The target is a spike base protein of the RCAP_Rcc01079 family from Burkholderia, possibly one domain of it: MANHAQAVTPSNSTPLPATAYLSFTNSGTQVLVIDTVGGETNVSITLPSGMYPIRATKVYAASTVTNIVAYWD
The starting binder is a nanobody, numbered like the target sequentially along its chain: EVQLVESGGGLVRAGGSLRLSCAASLRTSDSGILYVGWFRQDPGKEREFVAAIFSSNGDTSYPDSVKGRFTISKDNARNAVYLQMNNLKPEDTAVYYCAVVELDRTRRVAEVYWGQGTQVTVSS

A model of the two together, with the target as the first chain:
């Protein structure tokens, strides 16, 4: 279990508080746009229905996934 | 292109153990794999995340439903990822899929590649 959790509003300007695991459940095909842990920016991930573990430092406003929670230590 | 083959499924009694294997066909070394993981799916339901191992630092992640019972591990020499499942319960019955999330650094797009799945059945 992570020590911290925070709901995420995707933002082009505000990064996540820390490198975080993202948890969300999407219905249908949705897009997540993030900065990766490895330093790549503005990476688009198309995700089919389901629950997916993603690590990120920022979630951009172009993301269509909803109910995102970030977890970190 | 990544190719994935799962094995190790079967029928087991509640409380028992199984070890699933996922063999990955290498296309290139260090191609941008974000993580390798295991998912499971009941008929008529969405796929549920079960375990992941992240390529950047080898960290693992599990949902609460399997923490303490399931362990993901990687064997780089065999290009294989394993899921050790202990203290199995009837609610763990599902088709288990190996998945790879791979980043195309040029296109700035990541994609999920899936194996064919292996059935795990846990009887009471």
């Amino acid at each position: 279990m992570a020590n911290h959790a925070q709901a995420v509003t995707p933002s082009n300007s505000t990064p996540l508080p820390a490198t975080a695991y993202l948890s969300f459940t999407n219905s249908g095909t949705q897009v997540l746009v993030i900065d990766t842990v490895g330093g790549e920016t503005n990476v688009s991930i198309t995700l089919p229905s389901g629950m997916y573990p993603i690590r990120a430092t920022k979630v951009y406003a172009a993301s269509t996934v909803t109910n995102i929670v970030a977890y970190w230590d | 292109e990544v190719q994935l083959v799962e094995s190790g499924g079967g029928l087991v009694r509640a409380g028992g153990s199984l070890r699933l294997s996922c063999a990955a066909s290498l296309r290139t070394s260090d191609s941008g794999i974000l993580y390798v993981g295991w998912f499971r799916q009941d008929p008529g339901k969405e796929r549920e995340f079960v375990a992941a191992i992240f390529s950047s630092n080898g960290d693992t992640s599990y949902p609460d439903s399997v923490k303490g019972r399931f362990t993901i591990s990687k064997d780089n020499a065999r290009n294989a990822v394993y899921l050790q499942m202990n203290n199995l319960k009837p609610e763990d019955t599902a088709v288990y899929y190996c998945a790879v999330v791979e980043l195309d650094r040029t296109r700035r797009v990541a994609e999920v590649y899936w194996g064919q799945g292996t059935q795990v059945t846990v009887s009471s």

Everything below, structures and binding outcomes alike, is estimated computationally from predicted interfaces; none of it has been measured.

## Trial 1: V112T

Val112 sits in the binder's CDR3, where it only grazes target Leu47. The mutation V112T swaps a greasy side chain for a polar one of similar size. Rank V112T against the working design, here the starting nanobody: which is predicted to bind the target more strongly?

Result: The working design is predicted to bind more strongly, so Val112 stays. The prediction gives no dependable placement for Thr112. Its added polarity may suit the neighborhood of Leu47 poorly, though so light a contact explains little.

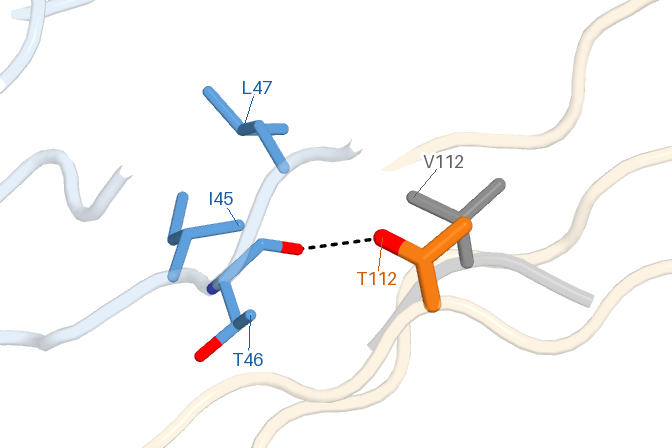
V112T in close-up, with the old side chain gray, the new one orange, and target residues Ile45, Thr46 and Leu47 blue. Here and below, any dashes link polar atoms that lie close in one sampled model; a bond that most other predictions lack is treated as absent in the text.

## Trial 2: N57E, S61W, A110S

Two mutations fall in CDR2: Asn57 hydrogen-bonds to target Arg55, and Ser61 brushes target Tyr21. The third is in CDR3, where Ala110 pairs backbone to backbone with target Ser44 and rests its small side chain on target Ile45. For binding to the target, is the N57E, S61W, A110S variant a predicted upgrade or downgrade?

Result: A predicted downgrade; none of the three is kept. No new residue has a trustworthy position. Glu57 should suit Arg55 by charge, so the loss is hard to trace, and the trial cannot say which mutation is to blame.

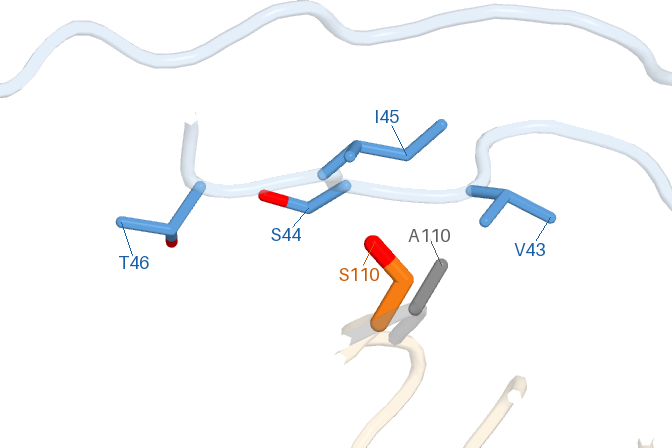
A110S in close-up, with target residues Val43, Ser44, Ile45 and Thr46.

## Trial 3: D59G, L103N

Asp59 in CDR2 hydrogen-bonds to target Tyr21. Leu103 in CDR3 lies against target Glu40 and Val43. Does D59G with L103N reduce the binder's predicted affinity for the target?

Result: Yes, the prediction is that it reduces it, and the working design is unchanged. Neither Gly59 nor Asn103 is placed with confidence. Glycine has no side chain to reach Tyr21, and asparagine is more polar than leucine beside Val43; either change could plausibly contribute.

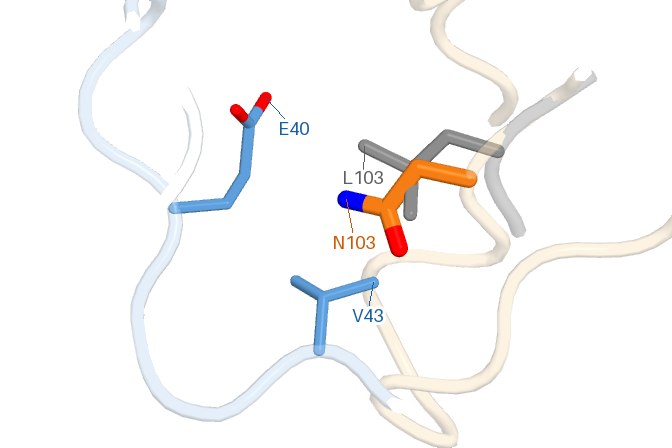
L103N in close-up, with target residues Glu40 and Val43.

## Trial 4: S56D, L103I

Ser56 in CDR2 hydrogen-bonds to target Arg55, and Leu103 touches Glu40 and Val43 as before. Rank S56D with L103I against the working design: which is predicted to bind the target more strongly?

Result: The variant appears stronger in the prediction, and both mutations are carried forward. Asp56 forms a salt bridge with Arg55 and also touches target Val37. Ile103 keeps both of leucine's contacts, while the binder's Leu34 now rests on target Thr36. A negative charge facing Arg55 probably helps, though the two mutations were not tested apart.

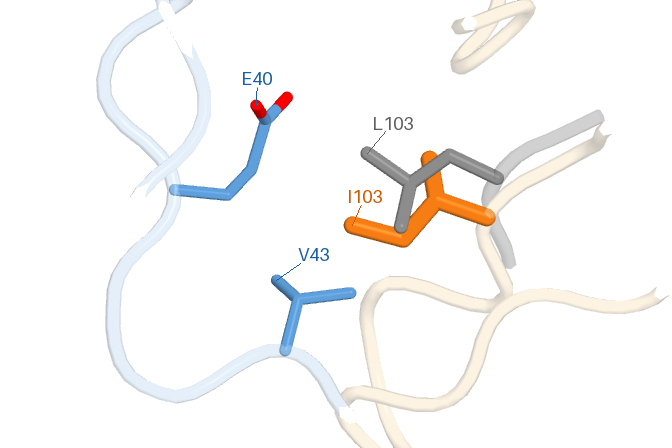
L103I in close-up, with target residues Glu40 and Val43.

## Trial 5: L34R, R108G

Leu34 in CDR1 rests on target Thr36. Arg108 in CDR3 works in two ways: its side chain hydrogen-bonds to the backbone of target Thr41, and its own backbone pairs with that of target Ser44. Is the L34R, R108G variant a predicted upgrade or downgrade for binding?

Result: A downgrade, by prediction; Leu34 and Arg108 remain. Neither replacement settles into a clear position. Glycine cannot supply the side-chain bond to Thr41, which may be part of the cost, but L34R shares the blame.

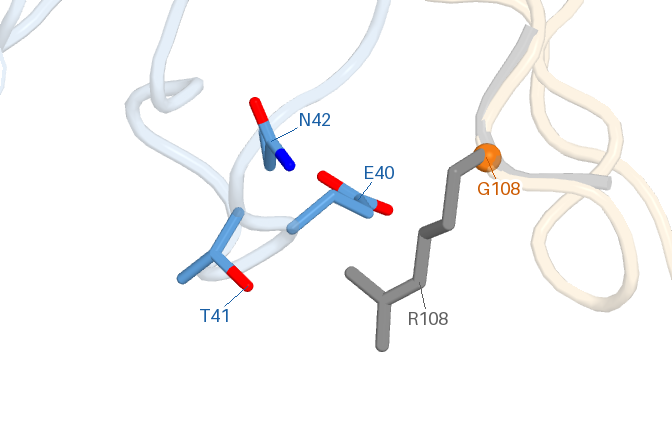
R108G in close-up, with target residues Glu40, Thr41 and Asn42.

## Trial 6: D56E, R105T

Asp56 holds its salt bridge with target Arg55 and touches Val37. Arg105 in CDR3 forms another salt bridge, with target Glu40. Does D56E with R105T reduce the binder's predicted affinity?

Result: Yes, it is predicted to reduce it, and neither mutation is adopted. Glu56 still touches Val37 but loses the salt bridge, and Thr105 only skims Glu40. Elsewhere, Phe54 loses its contact with target Ile54. Threonine has no charge to offer Glu40; glutamate keeps its charge, so its extra length may be what fits badly.

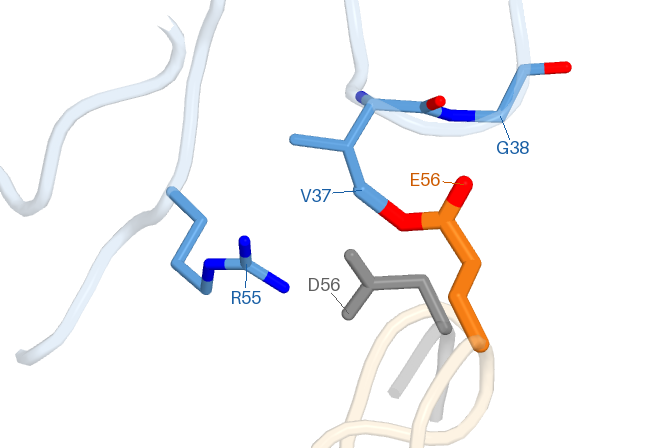
D56E in close-up, with target residues Val37, Gly38 and Arg55.

## Trial 7: V101I, R108E, A110G

All three positions are in CDR3. Val101 just reaches target Ile45, Arg108 bonds to Thr41 and Ser44 as described, and Ala110 pairs with Ser44 while touching Ile45. Rank this variant against the working design: which is predicted to bind the target more strongly?

Result: Neither; the prediction has them about equal, and the working design is retained. Ile101 makes fuller contact with Ile45. Glu108 and Gly110 keep their backbone pairing with Ser44, but the side-chain bond to Thr41 and alanine's contact with Ile45 disappear. Gains and losses may simply offset each other.

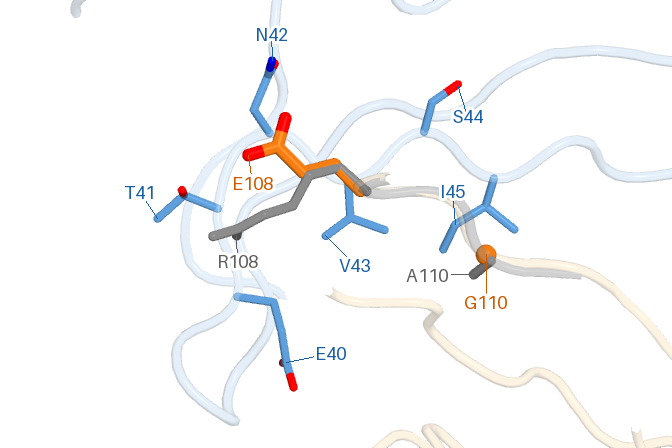
R108E and A110G in close-up, with target residues Glu40 through Ile45.

## Trial 8: F54M, D56N

Phe54 in CDR2 spreads over target Tyr21, Pro53, Ile54 and Arg55. Beside it, Asp56 keeps its salt bridge with Arg55. For binding to the target, is the F54M, D56N variant a predicted upgrade or downgrade?

Result: A predicted downgrade, so Phe54 and Asp56 stay. The new side chains have no well-defined positions. Methionine lacks an aromatic ring and asparagine lacks a charge, so both original interactions are probably weakened.

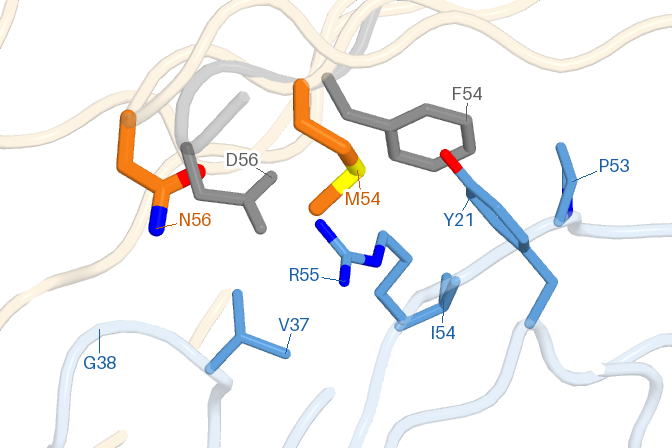
F54M and D56N in close-up, with target residues Tyr21, Val37, Gly38, Pro53, Ile54 and Arg55.

## Trial 9: L34I, D56K, V112F

Leu34 rests on Thr36, Asp56 pairs with Arg55, and Val112 lightly touches target Thr46, Leu47 and Pro48. Does this trio of mutations reduce the binder's predicted affinity for the target?

Result: Yes, a reduction is predicted, and nothing is carried forward. None of the replacements can be placed reliably. Lys56 puts a positive charge near the positive Arg55, a likely source of repulsion, but the other two mutations may also matter.

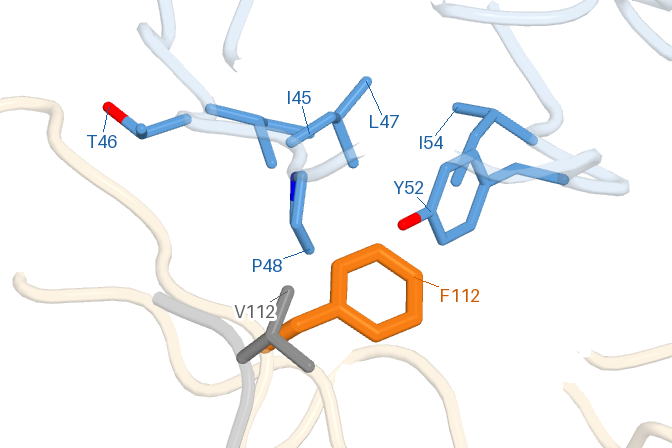
V112F in close-up, with target residues Ile45, Thr46, Leu47, Pro48, Tyr52 and Ile54.

## Trial 10: D56I, V109S, A110R

Asp56 again gives up its place opposite Arg55. Val109 in CDR3 slightly touches target Val43 and Ser44, and neighboring Ala110 has its backbone bond to Ser44 and its contact with Ile45. Rank this variant against the working design: which is predicted to bind the target more strongly?

Result: The working design, by a large predicted margin, and it stands. No replacement has a firm position. Isoleucine cannot form a salt bridge, and arginine is far bulkier than alanine; the trial does not divide the damage between them and V109S.

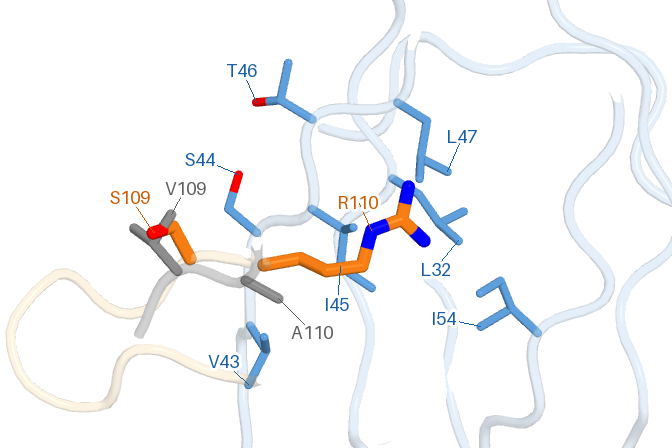
A110R and V109S laid onto the earlier design's pose, with target residues Leu32, Val43, Ser44, Ile45, Thr46, Leu47 and Ile54.

## Trial 11: F54A, V112A

Phe54 has its broad contact with Tyr21, Pro53, Ile54 and Arg55, and Val112 its light one with Thr46, Leu47 and Pro48. Both become alanine. Is the F54A, V112A variant a predicted upgrade or downgrade for binding?

Result: A downgrade is predicted, and both original residues remain. Neither alanine is confidently positioned. The lost bulk is the likely reason, with more to lose at position 54, though the pair was tested only together.

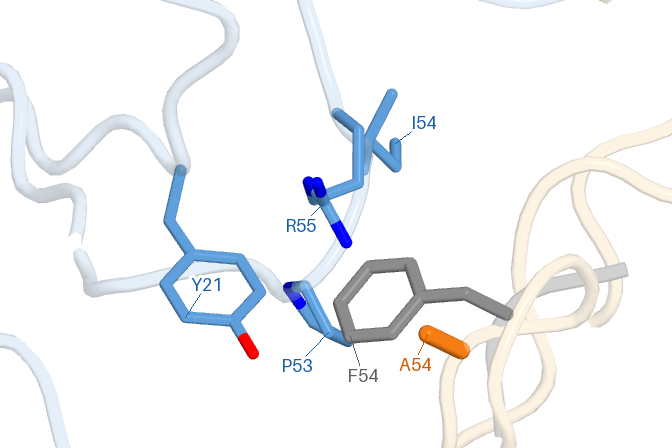
F54A in close-up, with target residues Tyr21, Pro53, Ile54 and Arg55.

## Trial 12: Y35F, A110P

Tyr35 in CDR1 lies against target Pro53. Ala110 pairs with the Ser44 backbone and touches Ile45. Does Y35F with A110P reduce the binder's predicted affinity?

Result: Yes, and the predicted drop is large; the working design is untouched. Neither new residue is placed with any certainty. Proline is generally a poor partner in backbone pairing, so A110P is a reasonable suspect, but Y35F is not cleared.

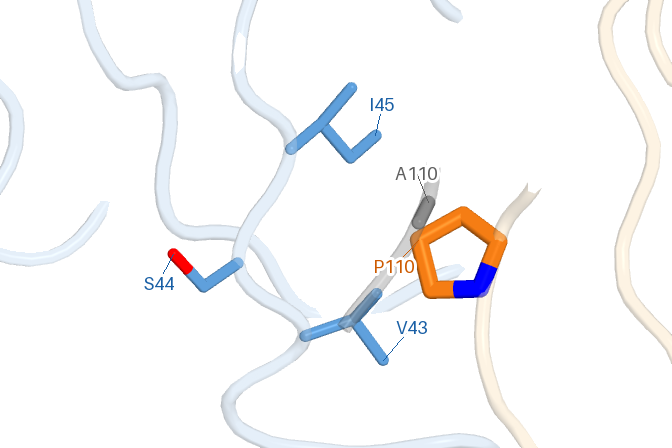
A110P in close-up, with target residues Val43, Ser44 and Ile45.

## Trial 13: F54Y

This single mutation adds a hydroxyl group to the ring of Phe54, which covers target Tyr21, Pro53, Ile54 and Arg55. Rank F54Y against the working design: which is predicted to bind the target more strongly?

Result: The variant is predicted to bind more strongly, and Tyr54 joins the working design. It touches the same four target residues as phenylalanine did. Elsewhere, Ala110 gains a backbone bond with target Thr46, and Val112 now meets target Tyr52. The contacts at position 54 itself do not explain the gain.

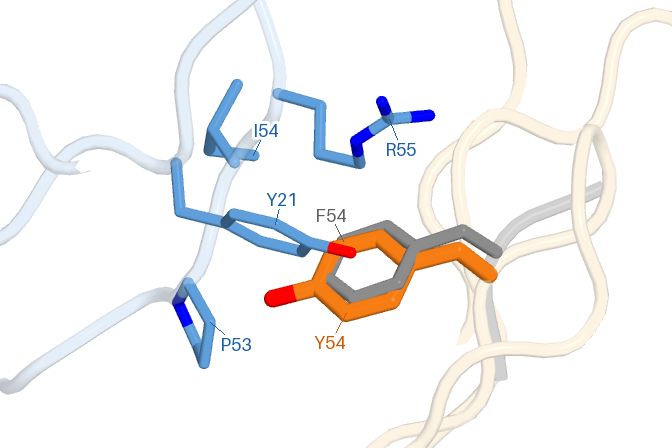
F54Y in close-up, with target residues Tyr21, Pro53, Ile54 and Arg55.

## Trial 14: Y54W, R108L

Tyr54 covers its four target residues. Arg108 hydrogen-bonds to both the side chain and backbone of Thr41, touches Val43, and pairs through its backbone with Ser44. For binding to the target, is the Y54W, R108L variant a predicted upgrade or downgrade?

Result: A predicted downgrade; Tyr54 and Arg108 are kept. Trp54 retains all four contacts. Leu108 keeps Val43 and Ser44 but loses both bonds to Thr41, as expected for a side chain that cannot hydrogen-bond. Nearby, Asp56 leaves Val37, Asp59 loses its packing against Tyr21, and Asn57 trades its bond to Tyr21 for one to Arg55.

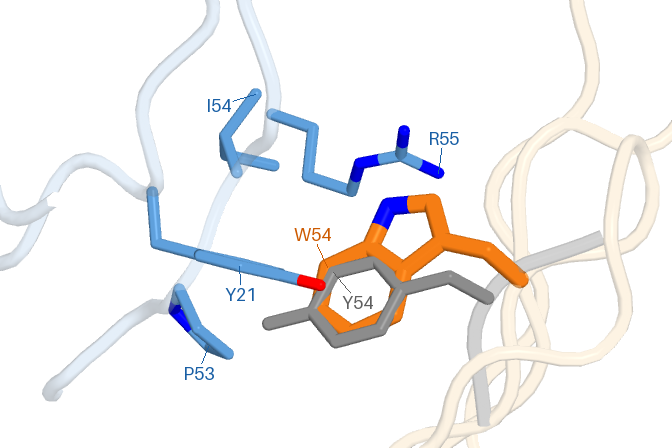
Y54W in close-up, with target residues Tyr21, Pro53, Ile54 and Arg55.

## Trial 15: L34G, A110N

Leu34 now touches target Thr36 and Ile45. Ala110 has backbone bonds with Ser44 and Thr46, and its side chain meets Ile45. Does L34G with A110N reduce the binder's predicted affinity for the target?

Result: Yes, by a large predicted amount, and both mutations are dropped. Neither residue takes up a dependable position. Glycine gives up leucine's greasy bulk, while asparagine brings a larger, polar group next to Ile45; both may hurt.

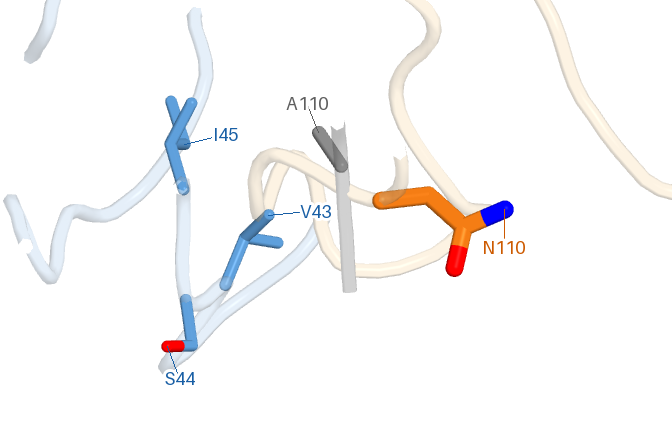
A110N laid onto the earlier design's pose, with target residues Val43, Ser44 and Ile45.

## Trial 16: A110W

Only Ala110 changes here, with its backbone bonds to Ser44 and Thr46 and its contact with Ile45. Rank A110W against the working design: which is predicted to bind the target more strongly?

Result: The working design, again by a large predicted margin, and Ala110 remains. Trp110 has no reliable placement. With a single mutation, the loss belongs to this position. Tryptophan is not short of greasy surface, so its size is the likelier problem.

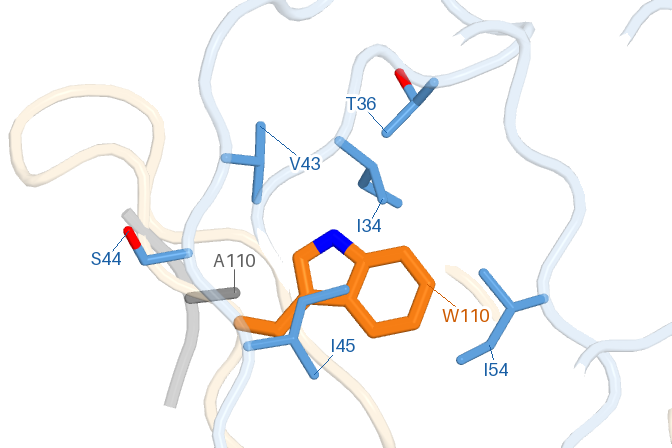
A110W in close-up, with target residues Ile34, Thr36, Val43, Ser44, Ile45 and Ile54.

## Trial 17: Y35L, V101L

Tyr35 in CDR1 lies against target Pro53 and Ile54, while Val101 in CDR3 barely meets Ile45. Is the Y35L, V101L variant a predicted upgrade or downgrade for binding?

Result: An upgrade, according to the prediction, and both leucines are carried forward. Leu35 keeps Ile54 but not Pro53. Leu101 touches both Ile45 and Ile54, and Tyr54 gains a hydrogen bond to the backbone of Pro53. Against that, Leu34 loses Thr36, Tyr54 loses Ile54, and Asn57 loses its bond to Tyr21. Leucine's greater reach at position 101 may help, but the pair was not separated.

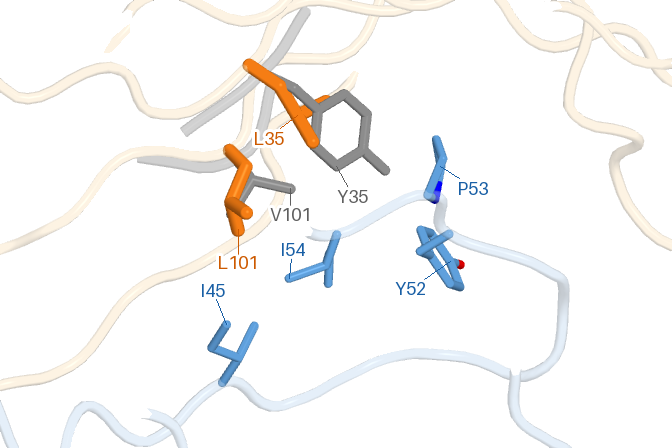
Y35L and V101L in close-up, with target residues Ile45, Tyr52, Pro53 and Ile54.

## Trial 18: Y54F, D59N, R105L

Tyr54 touches Tyr21, Pro53 and Arg55 and bonds to the Pro53 backbone. Asp59 hydrogen-bonds to Tyr21, and Arg105 forms its salt bridge with Glu40. Does this variant reduce the binder's predicted affinity?

Result: Yes, a reduction is predicted, and all three original residues stay. Phe54 regains Ile54 but, without a hydroxyl, loses the bond to Pro53. Asn59 scarcely meets Tyr21, and Leu105 touches Glu40 without the salt bridge. Leu35 and Leu101 also come away from Ile54. Lost polar and charged interactions probably contribute, in unknown shares.

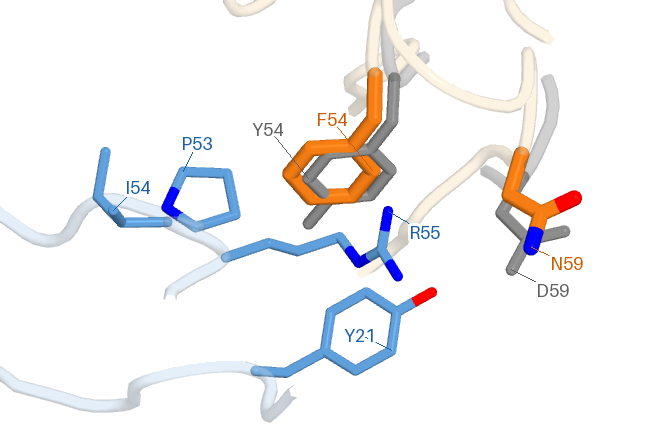
Y54F and D59N in close-up, with target residues Tyr21, Pro53, Ile54 and Arg55.

## Trial 19: L35N, T60K, I103L

Leu35 rests on Ile54, Thr60 in CDR2 has no steady contact with the target, and Ile103 touches Glu40 and Val43. Rank this variant against the working design: which is predicted to bind the target more strongly?

Result: The variant is predicted to be stronger, and all three mutations are adopted. Asn35 hydrogen-bonds to the backbone of Pro53, a bond that Tyr54 gives up. Lys60 still has no steady target contact, and Leu103 keeps isoleucine's two. Tyr54 regains Ile54, Ala52 reaches Pro53, and Asp56 packs against Arg55. Asn35's polar side chain may help, but the trio was tested as one.

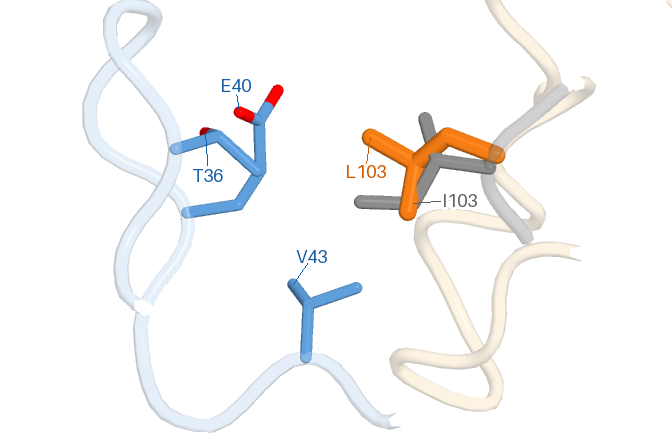
I103L in close-up, with target residues Thr36, Glu40 and Val43.

## The final design

The last working design is the overall best, predicted to bind far better than the start. It differs by Y35N, F54Y, S56D, T60K and V101L; position 103 has returned to leucine. Its modelled interface is only moderately certain.

The final binder sequence: EVQLVESGGGLVRAGGSLRLSCAASLRTSDSGILNVGWFRQDPGKEREFVAAIYSDNGDKSYPDSVKGRFTISKDNARNAVYLQMNNLKPEDTAVYYCAVLELDRTRRVAEVYWGQGTQVTVSS

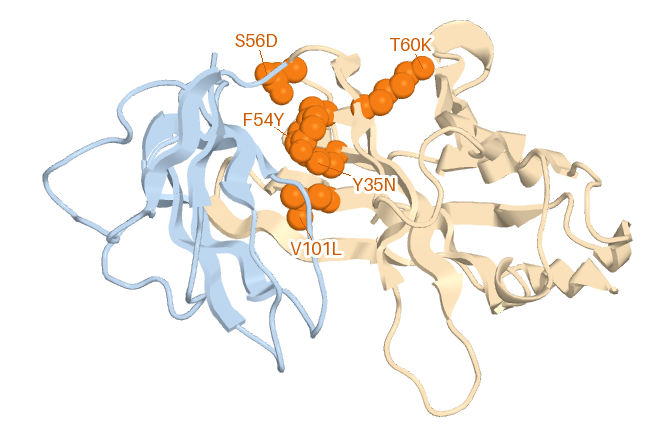
The whole final complex, with the target pale blue, the binder pale orange, and side chains that differ from the start shown as orange spheres.

## What this target wants from a binder

The predictions favor a small residue at binder position 110, where the backbone pairs with Ser44. Tryptophan alone was strongly unfavorable, and arginine, asparagine and proline appeared in variants that fell just as far. Glycine appeared in a variant that broke even.

Position 54 favors an aromatic side chain over Tyr21, Pro53, Ile54 and Arg55. Tyrosine beat phenylalanine in a direct test; tryptophan, methionine and alanine lost, but always alongside other mutations.

Charge matters around two target residues. Aspartate at 56 suits Arg55, and arginine at 105 suits Glu40. Every replacement tried at either position after these pairings formed came in a losing variant, though never alone. Aspartate at 59, facing Tyr21, has similar, equally shared support.

Greasy side chains suit positions 101 and 103: leucine at 101, and leucine or isoleucine at 103, beside Val43. Leucine at 34 and valine at 112 also look worth keeping, with only V112T tested alone. Arginine at 108 is favored for its bonds to Thr41, but less firmly, since glutamate there was part of the break-even variant. Position 35 is more adaptable: tyrosine, leucine and asparagine all served in working designs.

What the predictions advise against is bulk at 110, lost charge at 56 or 105, and lost aromatic surface at 54.